A protein surface that mixes acidic and basic side chains with small nonpolar patches poses a difficult problem: a binder must cover the hydrocarbon while compensating the charged groups it removes from water. Such a site, on a DNA-binding ArsR family transcriptional regulator from Actinomycetes, was the target of an antibody Fv altered by one substitution at a time. All structures and outcomes were computed from predictions of the interface, and none was measured.

The target sequence was: MDPAARPAAALVPLLGAPRARLLALLGEPLPTVELARRLRVTPSAVSQHLRVLHAAGLVARARDGRHVLYRRSPLGEELARTGEPPDPRP

The starting Fv was: VH: EVQLVQSGAEVKKPGSSVKVSCKASGGTFRNYEISWVRQAPGQGLEWMGVIVPIVDTTDYAQKFQGRVTITADESTSTAYMELSSLRSEDTAVYYCARKGLGGPRSNGFYWGQGTLVTVSS VL: NFMLTQPHSVSESPGKTVTISCTRSSGNIGIKWVQWYQQRPGSAPTTVIYRNNERPSGVPDRFSGSIDSSSNSASLTISGLKTEDEADYYCQSRDVSRGELVFGGGTKLTVL

The two are predicted to dock like this:
Amino acid sequence: MDPAARPAAALVPLLGAPRARLLALLGEPLPTVELARRLRVTPSAVSQHLRVLHAAGLVARARDGRHVLYRRSPLGEELARTGEPPDPRP
Amino acid sequence: EVQLVQSGAEVKKPGSSVKVSCKASGGTFRNYEISWVRQAPGQGLEWMGVIVPIVDTTDYAQKFQGRVTITADESTSTAYMELSSLRSEDTAVYYCARKGLGGPRSNGFYWGQGTLVTVSS
Amino acid sequence: NFMLTQPHSVSESPGKTVTISCTRSSGNIGIKWVQWYQQRPGSAPTTVIYRNNERPSGVPDRFSGSIDSSSNSASLTISGLKTEDEADYYCQSRDVSRGELVFGGGTKLTVL
Repeated sequence: MDPAARPAAALVPLLGAPRARLLALLGEPLPTVELARRLRVTPSAVSQHLRVLHAAGLVARARDGRHVLYRRSPLGEELARTGEPPDPRP
Repeated sequence: EVQLVQSGAEVKKPGSSVKVSCKASGGTFRNYEISWVRQAPGQGLEWMGVIVPIVDTTDYAQKFQGRVTITADESTSTAYMELSSLRSEDTAVYYCARKGLGGPRSNGFYWGQGTLVTVSS
Repeated sequence: NFMLTQPHSVSESPGKTVTISCTRSSGNIGIKWVQWYQQRPGSAPTTVIYRNNERPSGVPDRFSGSIDSSSNSASLTISGLKTEDEADYYCQSRDVSRGELVFGGGTKLTVL
């Protein structure tokens, strides 16, 4: 049995709670307005966090017509793995 | 290993309600999203709603808005789906499906075994 | 919102290759993840492809996924077809506005 795993909680000292939660949600591509809705903050606040995460190479952007979607980059995927249980053994 | 175990089959009368449970073993409960998906006999998969515990949000398909309630109990690692005002067309197998929010191993859905709910007069 | 359209059925002989298509009615399919599920009769679905082209542990490499941006479609390709591959196959993508999962109508694969 394994650690008291808490990937978003384990990242809070490093990223702060808002950015850790954003990173957790971005396992799939999402637009800023949906992220703002889920986090119960303004789109402007989300955009500020996303600029920091993007500058750090943790999220990537993709354009879908007039909309921009964000998702975790490969580096962001590795960081989000923090606190996951080790791979199971037979 | 991660497993989802759902409550047993139910037979219900029209107009009643059903509450199906989905207990997860393995992993930290808050690190997952849990969707409920049903499948009527001989039909395809139909999404009903989702709960995302880490941000405490619940969303429902418009078809089920007002009849479905999805909840979770983090202390027991159990999600619940309650469907009210049952009709015969609600006869289906109800699945919970869980997807991790972090890490590569968490990128696909894991499905519970399904719960048959039969609504008959 | 959008729809995902699959053929109702496909069939092919053992050892051959089959491709099941999944066409998205609006929005760019290549930017949003597509999953594929296999469902044998009487069983729960299982994931065979996620994030367009990735295989979960335990899924044989003869299963592959691809995206065709020009037709706005995804494809599941099964090579070296085996009788055990006979199942219903569903594609799925997410409507990003509400966390909704959108499923294709399903494709029955028959192995003759």

Binder residues carry the prefix H: or L: for the heavy or light chain, and unprefixed residues belong to the target. Numbering is sequential along each chain and follows no antibody scheme. Each design was made from, and compared with, the best so far, called the baseline.

The first design changed L:arginine 98 to serine in CDR-L3, where the arginine only grazed Glu34 and Arg38. Predicted binding was greatly reduced, and the complex could no longer be placed with confidence. Such faint contacts did not explain so large a loss.

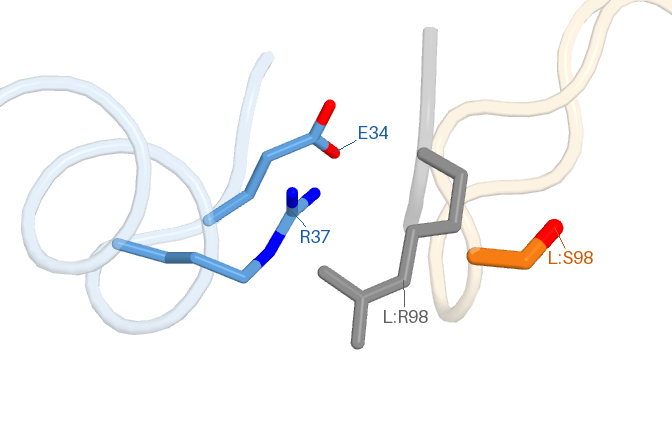
L:Arginine 98 to serine beside Glu34 and Arg37, with the old side chain in gray, the new one in orange and target residues in blue. Here and below, any dashes link polar atoms that lie close in one sampled model; the description keeps to bonds found in a majority of the models.

In CDR-H2, H:aspartate 59 to glutamate lengthened a side chain that formed a salt bridge with Arg37 and lay near the like charge of Glu34. This design scored far below the baseline and gave no reliable binding geometry. The longer acid may have been unable to pair with the arginine while avoiding the glutamate.

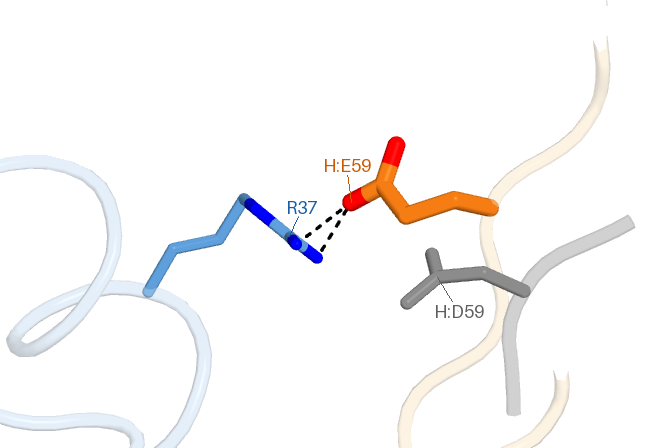
H:Aspartate 59 to glutamate, shown with target Arg37.

H:Proline 53 to leucine altered a CDR-H2 residue that had no persistent contact with the target. The design was predicted to bind better and became the baseline. Leucine made no lasting contact either, but the binder shifted. H:Thr28 gained a hydrogen bond to Glu84, H:Leu101 met Ala24 and L:Lys32 settled against Asp64, while H:Asn31 left Pro7 and H:Arg105 lost its salt bridge to Asp87. The benefit was presumably indirect, perhaps because removing the proline ring let the loop adjust.

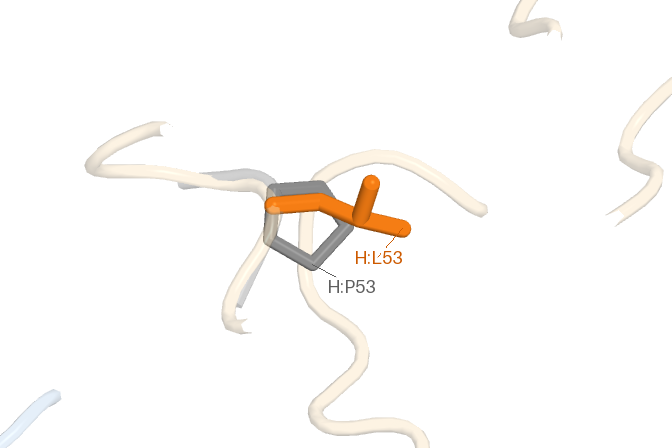
H:Proline 53 to leucine, with no target residue near enough to be drawn.

Nearby, H:valine 55 to isoleucine enlarged a residue that rested against Arg38 and made a backbone hydrogen bond with Arg40. The substitution was computed to be strongly unfavorable. No dependable pose emerged, so crowding by the added carbon remained only a conjecture.

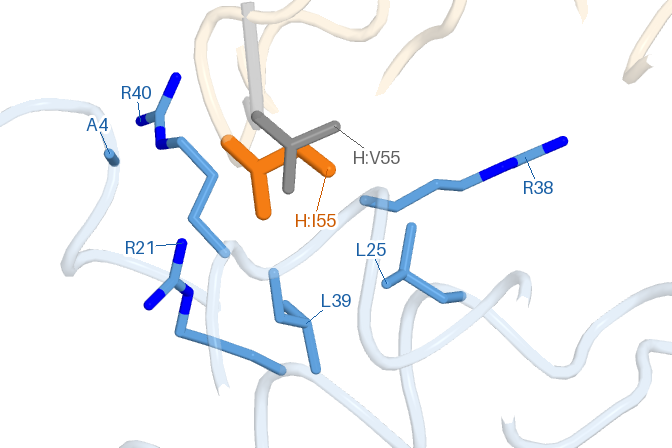
H:Valine 55 to isoleucine among target Arg21, Leu25, Arg38, Leu39 and Arg40.

H:Arginine 30 to glutamate reversed a CDR-H1 charge that paired with Asp87 but sat close to Arg89. Predicted binding was essentially unchanged, and arginine was kept. In a shifted pose the glutamate formed a salt bridge with Arg6, while the H:Thr28 bond to Glu84 and the H:Leu101 contact with Ala24 disappeared. One set of interactions seemed to have been traded for another of similar worth.

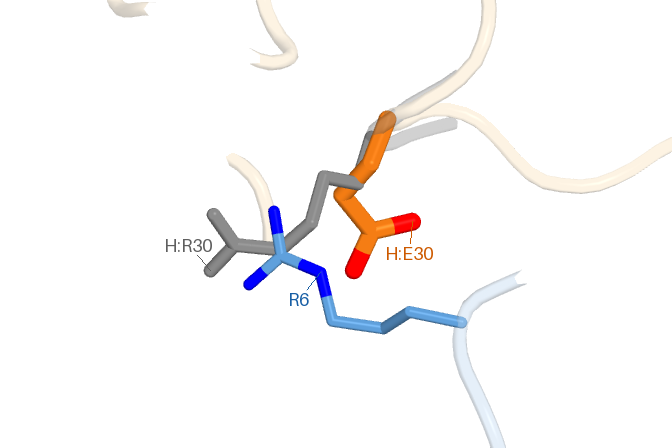
H:Arginine 30 to glutamate near target Arg6, with the old binder laid onto the new pose.

In CDR-H3, H:glycine 102 to leucine added a side chain where the binder had only brushed Arg72 and Ala80. The design scored above the baseline and was carried forward. The leucine nestled against Leu11, Ala24 and Ala80, and elsewhere H:Val55 regained contact with Leu25 and L:Trp33 its hydrogen bond to the Gly27 backbone. The gain probably came from covering a nonpolar patch on the target's helices that glycine had left vacant.

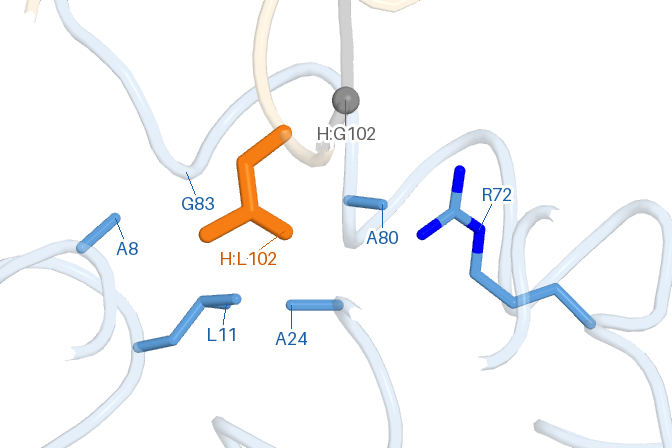
H:Glycine 102 to leucine, with target Leu11, Ala24, Arg72, Ala80 and Gly83.

H:Leucine 101 to arginine replaced the adjacent residue, which touched Ala24 and made a backbone hydrogen bond with Arg72. This design was predicted to bind worse. Arginine kept both interactions and added a hydrogen bond to the Leu25 backbone, but brought its positive charge near Arg38. That repulsion, together with hydrogen bonds lost at H:Thr28 and L:Trp33, plausibly outweighed the new bond.

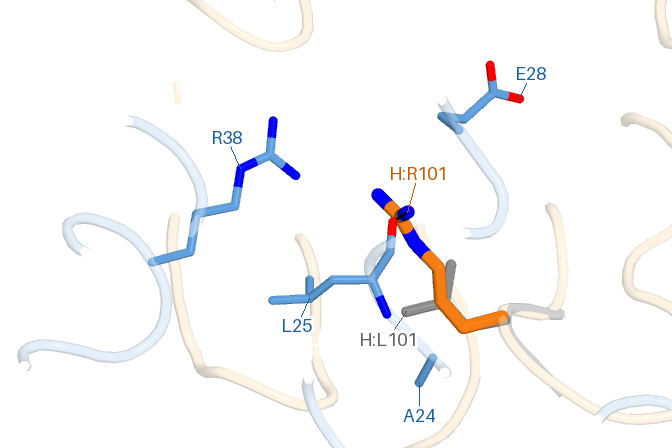
H:Leucine 101 to arginine, with target Ala24, Leu25, Glu28 and Arg38.

In CDR-L1, L:lysine 32 to serine shortened a residue that formed a salt bridge with Asp64 and leaned on Leu69. Predicted binding was improved, and the serine joined the baseline. It lay against Pro29, and L:Arg98 gained a backbone hydrogen bond with Arg38, although H:Thr28 lost its hold on Glu84 and L:Asn28 its bond with Asp64. Exposed salt bridges often barely repay the cost of shedding water, and the smaller residue may have let the light-chain loops seat more comfortably.

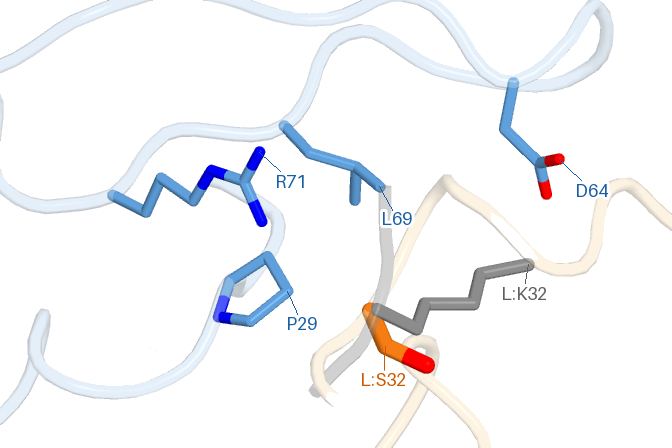
L:Lysine 32 to serine, with target Pro29, Asp64, Leu69 and Arg71.

H:Valine 55 to isoleucine was then tried on this baseline, where the valine contacted Leu25 as well as Arg38 and Arg40. The design scored below the baseline. Isoleucine preserved those contacts and also reached Arg21 and Leu39, but packing was lost between H:Thr57 and Arg38, L:Ser32 and Pro29, and L:Val96 and Leu69. Taken with the earlier result, this suggested that extra bulk here disturbed the fit of the wider interface.

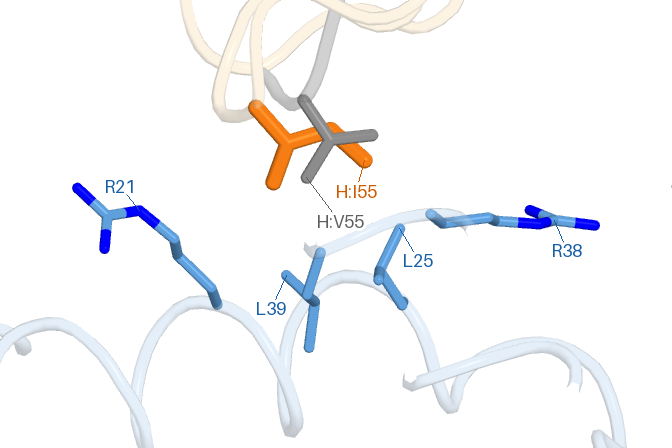
H:Valine 55 to isoleucine, with target Arg21, Leu25, Arg38 and Leu39.

L:Arginine 98 to lysine exchanged one long cation for another. By now the arginine lay against Glu34 in a salt bridge, close to Arg37, with a backbone hydrogen bond to Arg38. The design scored about level with the baseline and was not adopted. Lysine retained the packing and the backbone bond but lost both the salt bridge and the repulsion from Arg37, which may have cancelled. Set beside the serine result, this pointed to length or positive charge as the useful property.

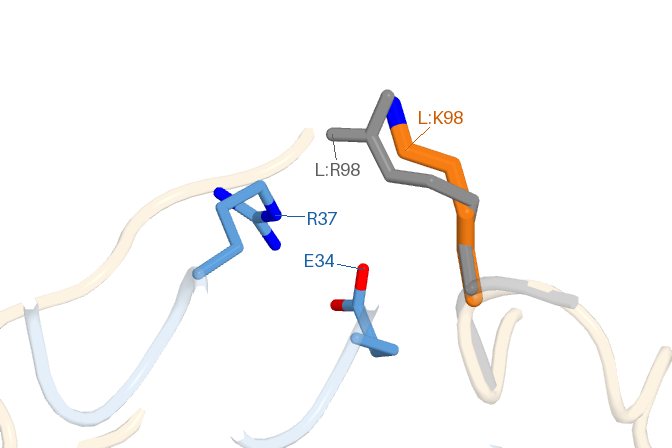
L:Arginine 98 to lysine beside target Glu34 and Arg37.

Also in CDR-L3, L:valine 96 to leucine extended a side chain that sat on Leu69. Predicted binding was reduced. Leucine reached Pro29 as well, but L:Ser32 lost its own contact with that proline and L:Arg98 its backbone bond with Arg38. The larger residue appeared to gain its contact at the expense of its neighbors.

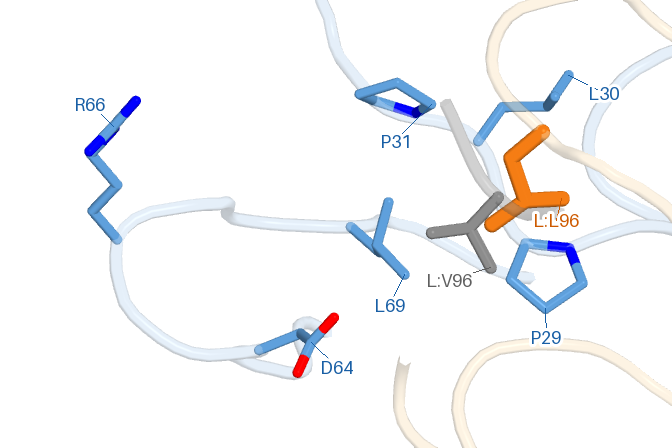
L:Valine 96 to leucine, with target Pro29, Pro31, Asp64 and Leu69.

H:Threonine 57 to arginine changed a CDR-H2 residue that lay against Arg38. The design was predicted to bind far worse. The arginine pressed against Arg37 and Arg38, with its charge close to those of Arg37 and Arg40, and H:Val55 parted from Leu25. Repulsion from this basic stretch was the likely cause.

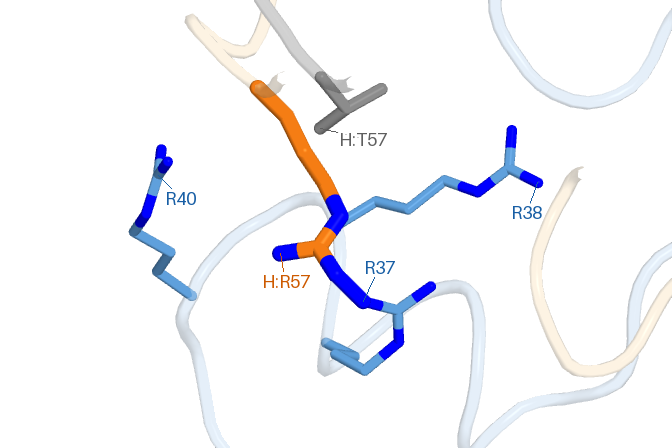
H:Threonine 57 to arginine, with target Arg37, Arg38 and Arg40.

L:Valine 96 to threonine introduced a hydroxyl into the side chain touching Leu69, with little change of shape. The substitution was computed to be roughly neutral, and valine stayed. Threonine kept the Leu69 contact and hydrogen-bonded to Asp64, while L:Ser32 left Pro29. The new bond may only have repaid desolvation of the hydroxyl, and in light of the leucine result, size seemed to matter more here than polarity.

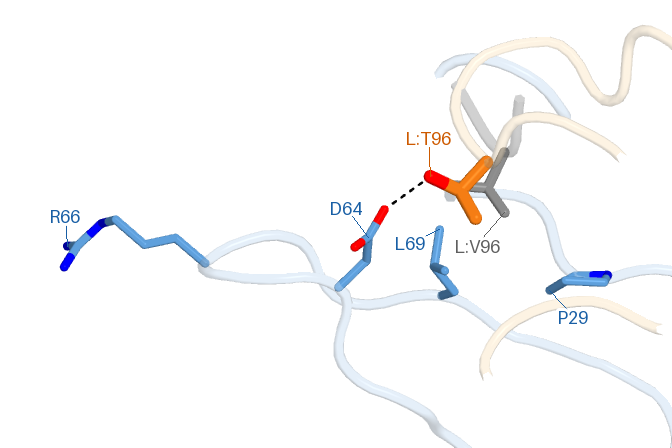
L:Valine 96 to threonine, with target Pro29, Asp64, Arg66 and Leu69.

H:Leucine 102 to phenylalanine placed an aromatic ring where leucine contacted Leu11, Ala24, Ala80 and Gly83. It was computed to be unfavorable. The ring kept Ala24 and Ala80 but gave up Leu11 and Gly83, meeting Leu23 and the loop from Glu84 to Pro86 instead. A broad, flat side chain apparently suited the patch less well than a branched one.

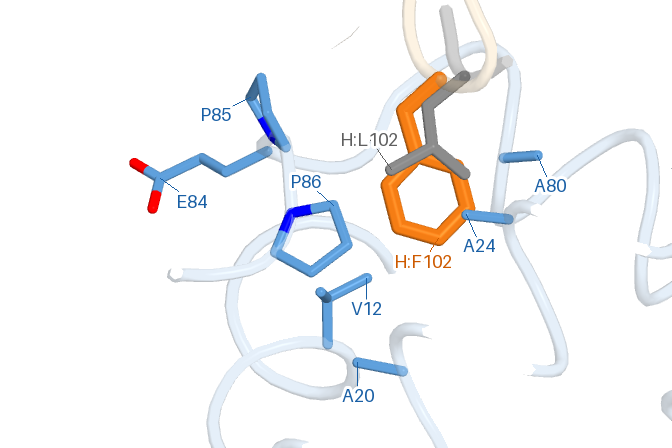
H:Leucine 102 to phenylalanine, with target Ala24, Ala80, Glu84, Pro85 and Pro86.

H:Leucine 102 to aspartate put a carboxylate in place of the same contacts with Leu11, Ala24, Ala80 and Gly83. This design scored far below the baseline. The nonpolar packing vanished, the acid lay near the like charge of Glu84, and the pose shifted. Lost hydrophobic burial and added repulsion probably both contributed.

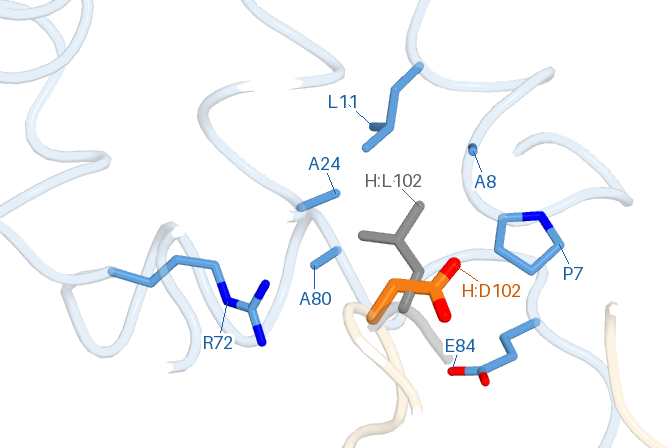
H:Leucine 102 to aspartate, with target Leu11, Ala24, Arg72, Ala80 and Glu84.

The best design overall combined H:proline 53 to leucine, H:glycine 102 to leucine and L:lysine 32 to serine. It was predicted to bind far better than the starting Fv, and its interface was modelled with confidence.

Its sequence was: VH: EVQLVQSGAEVKKPGSSVKVSCKASGGTFRNYEISWVRQAPGQGLEWMGVIVLIVDTTDYAQKFQGRVTITADESTSTAYMELSSLRSEDTAVYYCARKGLLGPRSNGFYWGQGTLVTVSS VL: NFMLTQPHSVSESPGKTVTISCTRSSGNIGISWVQWYQQRPGSAPTTVIYRNNERPSGVPDRFSGSIDSSSNSASLTISGLKTEDEADYYCQSRDVSRGELVFGGGTKLTVL

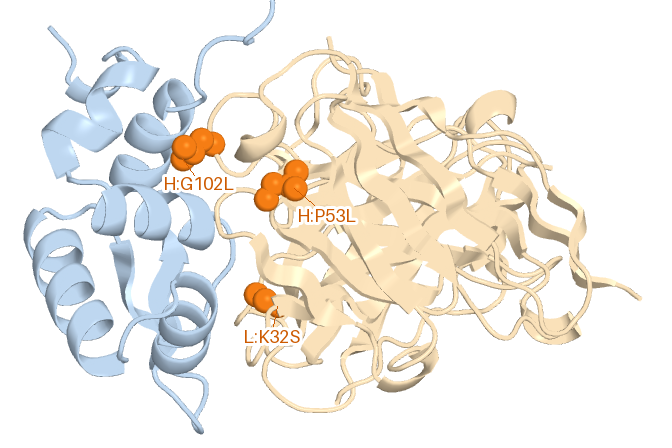
The final complex, with the target in pale blue, the binder in pale orange and the side chains that differ from the start as orange spheres.

The predictions favored a binder with a medium-sized aliphatic side chain on the patch formed by Leu11, Ala24 and Ala80, where H:Leu102 outperformed glycine, phenylalanine and aspartate. They also favored uncharged H:Leu101 beside it, small L:Ser32 near Pro29, and H:Leu53, which appeared to act indirectly. Along the basic stretch from Arg37 to Arg40, the preferred residues were compact H:Val55, neutral H:Thr57 and the short acid H:Asp59, with a long cation such as L:Arg98 next to Glu34. Against Leu69, L:Val96 and threonine served about equally. Salt bridges from L:Arg94 to Glu28, L:Arg51 to Glu77 and H:Arg105 to Glu84, and the contacts of L:Trp33 with Gly27, Glu28 and Arg71, also supported the modelled interface, though no substitution tested them. The predictions disfavored new positive charge near the target's arginine cluster, an acid on the nonpolar patch, and extra length or bulk at H:Val55, H:Asp59 and L:Val96, even where the larger residue touched more of the target.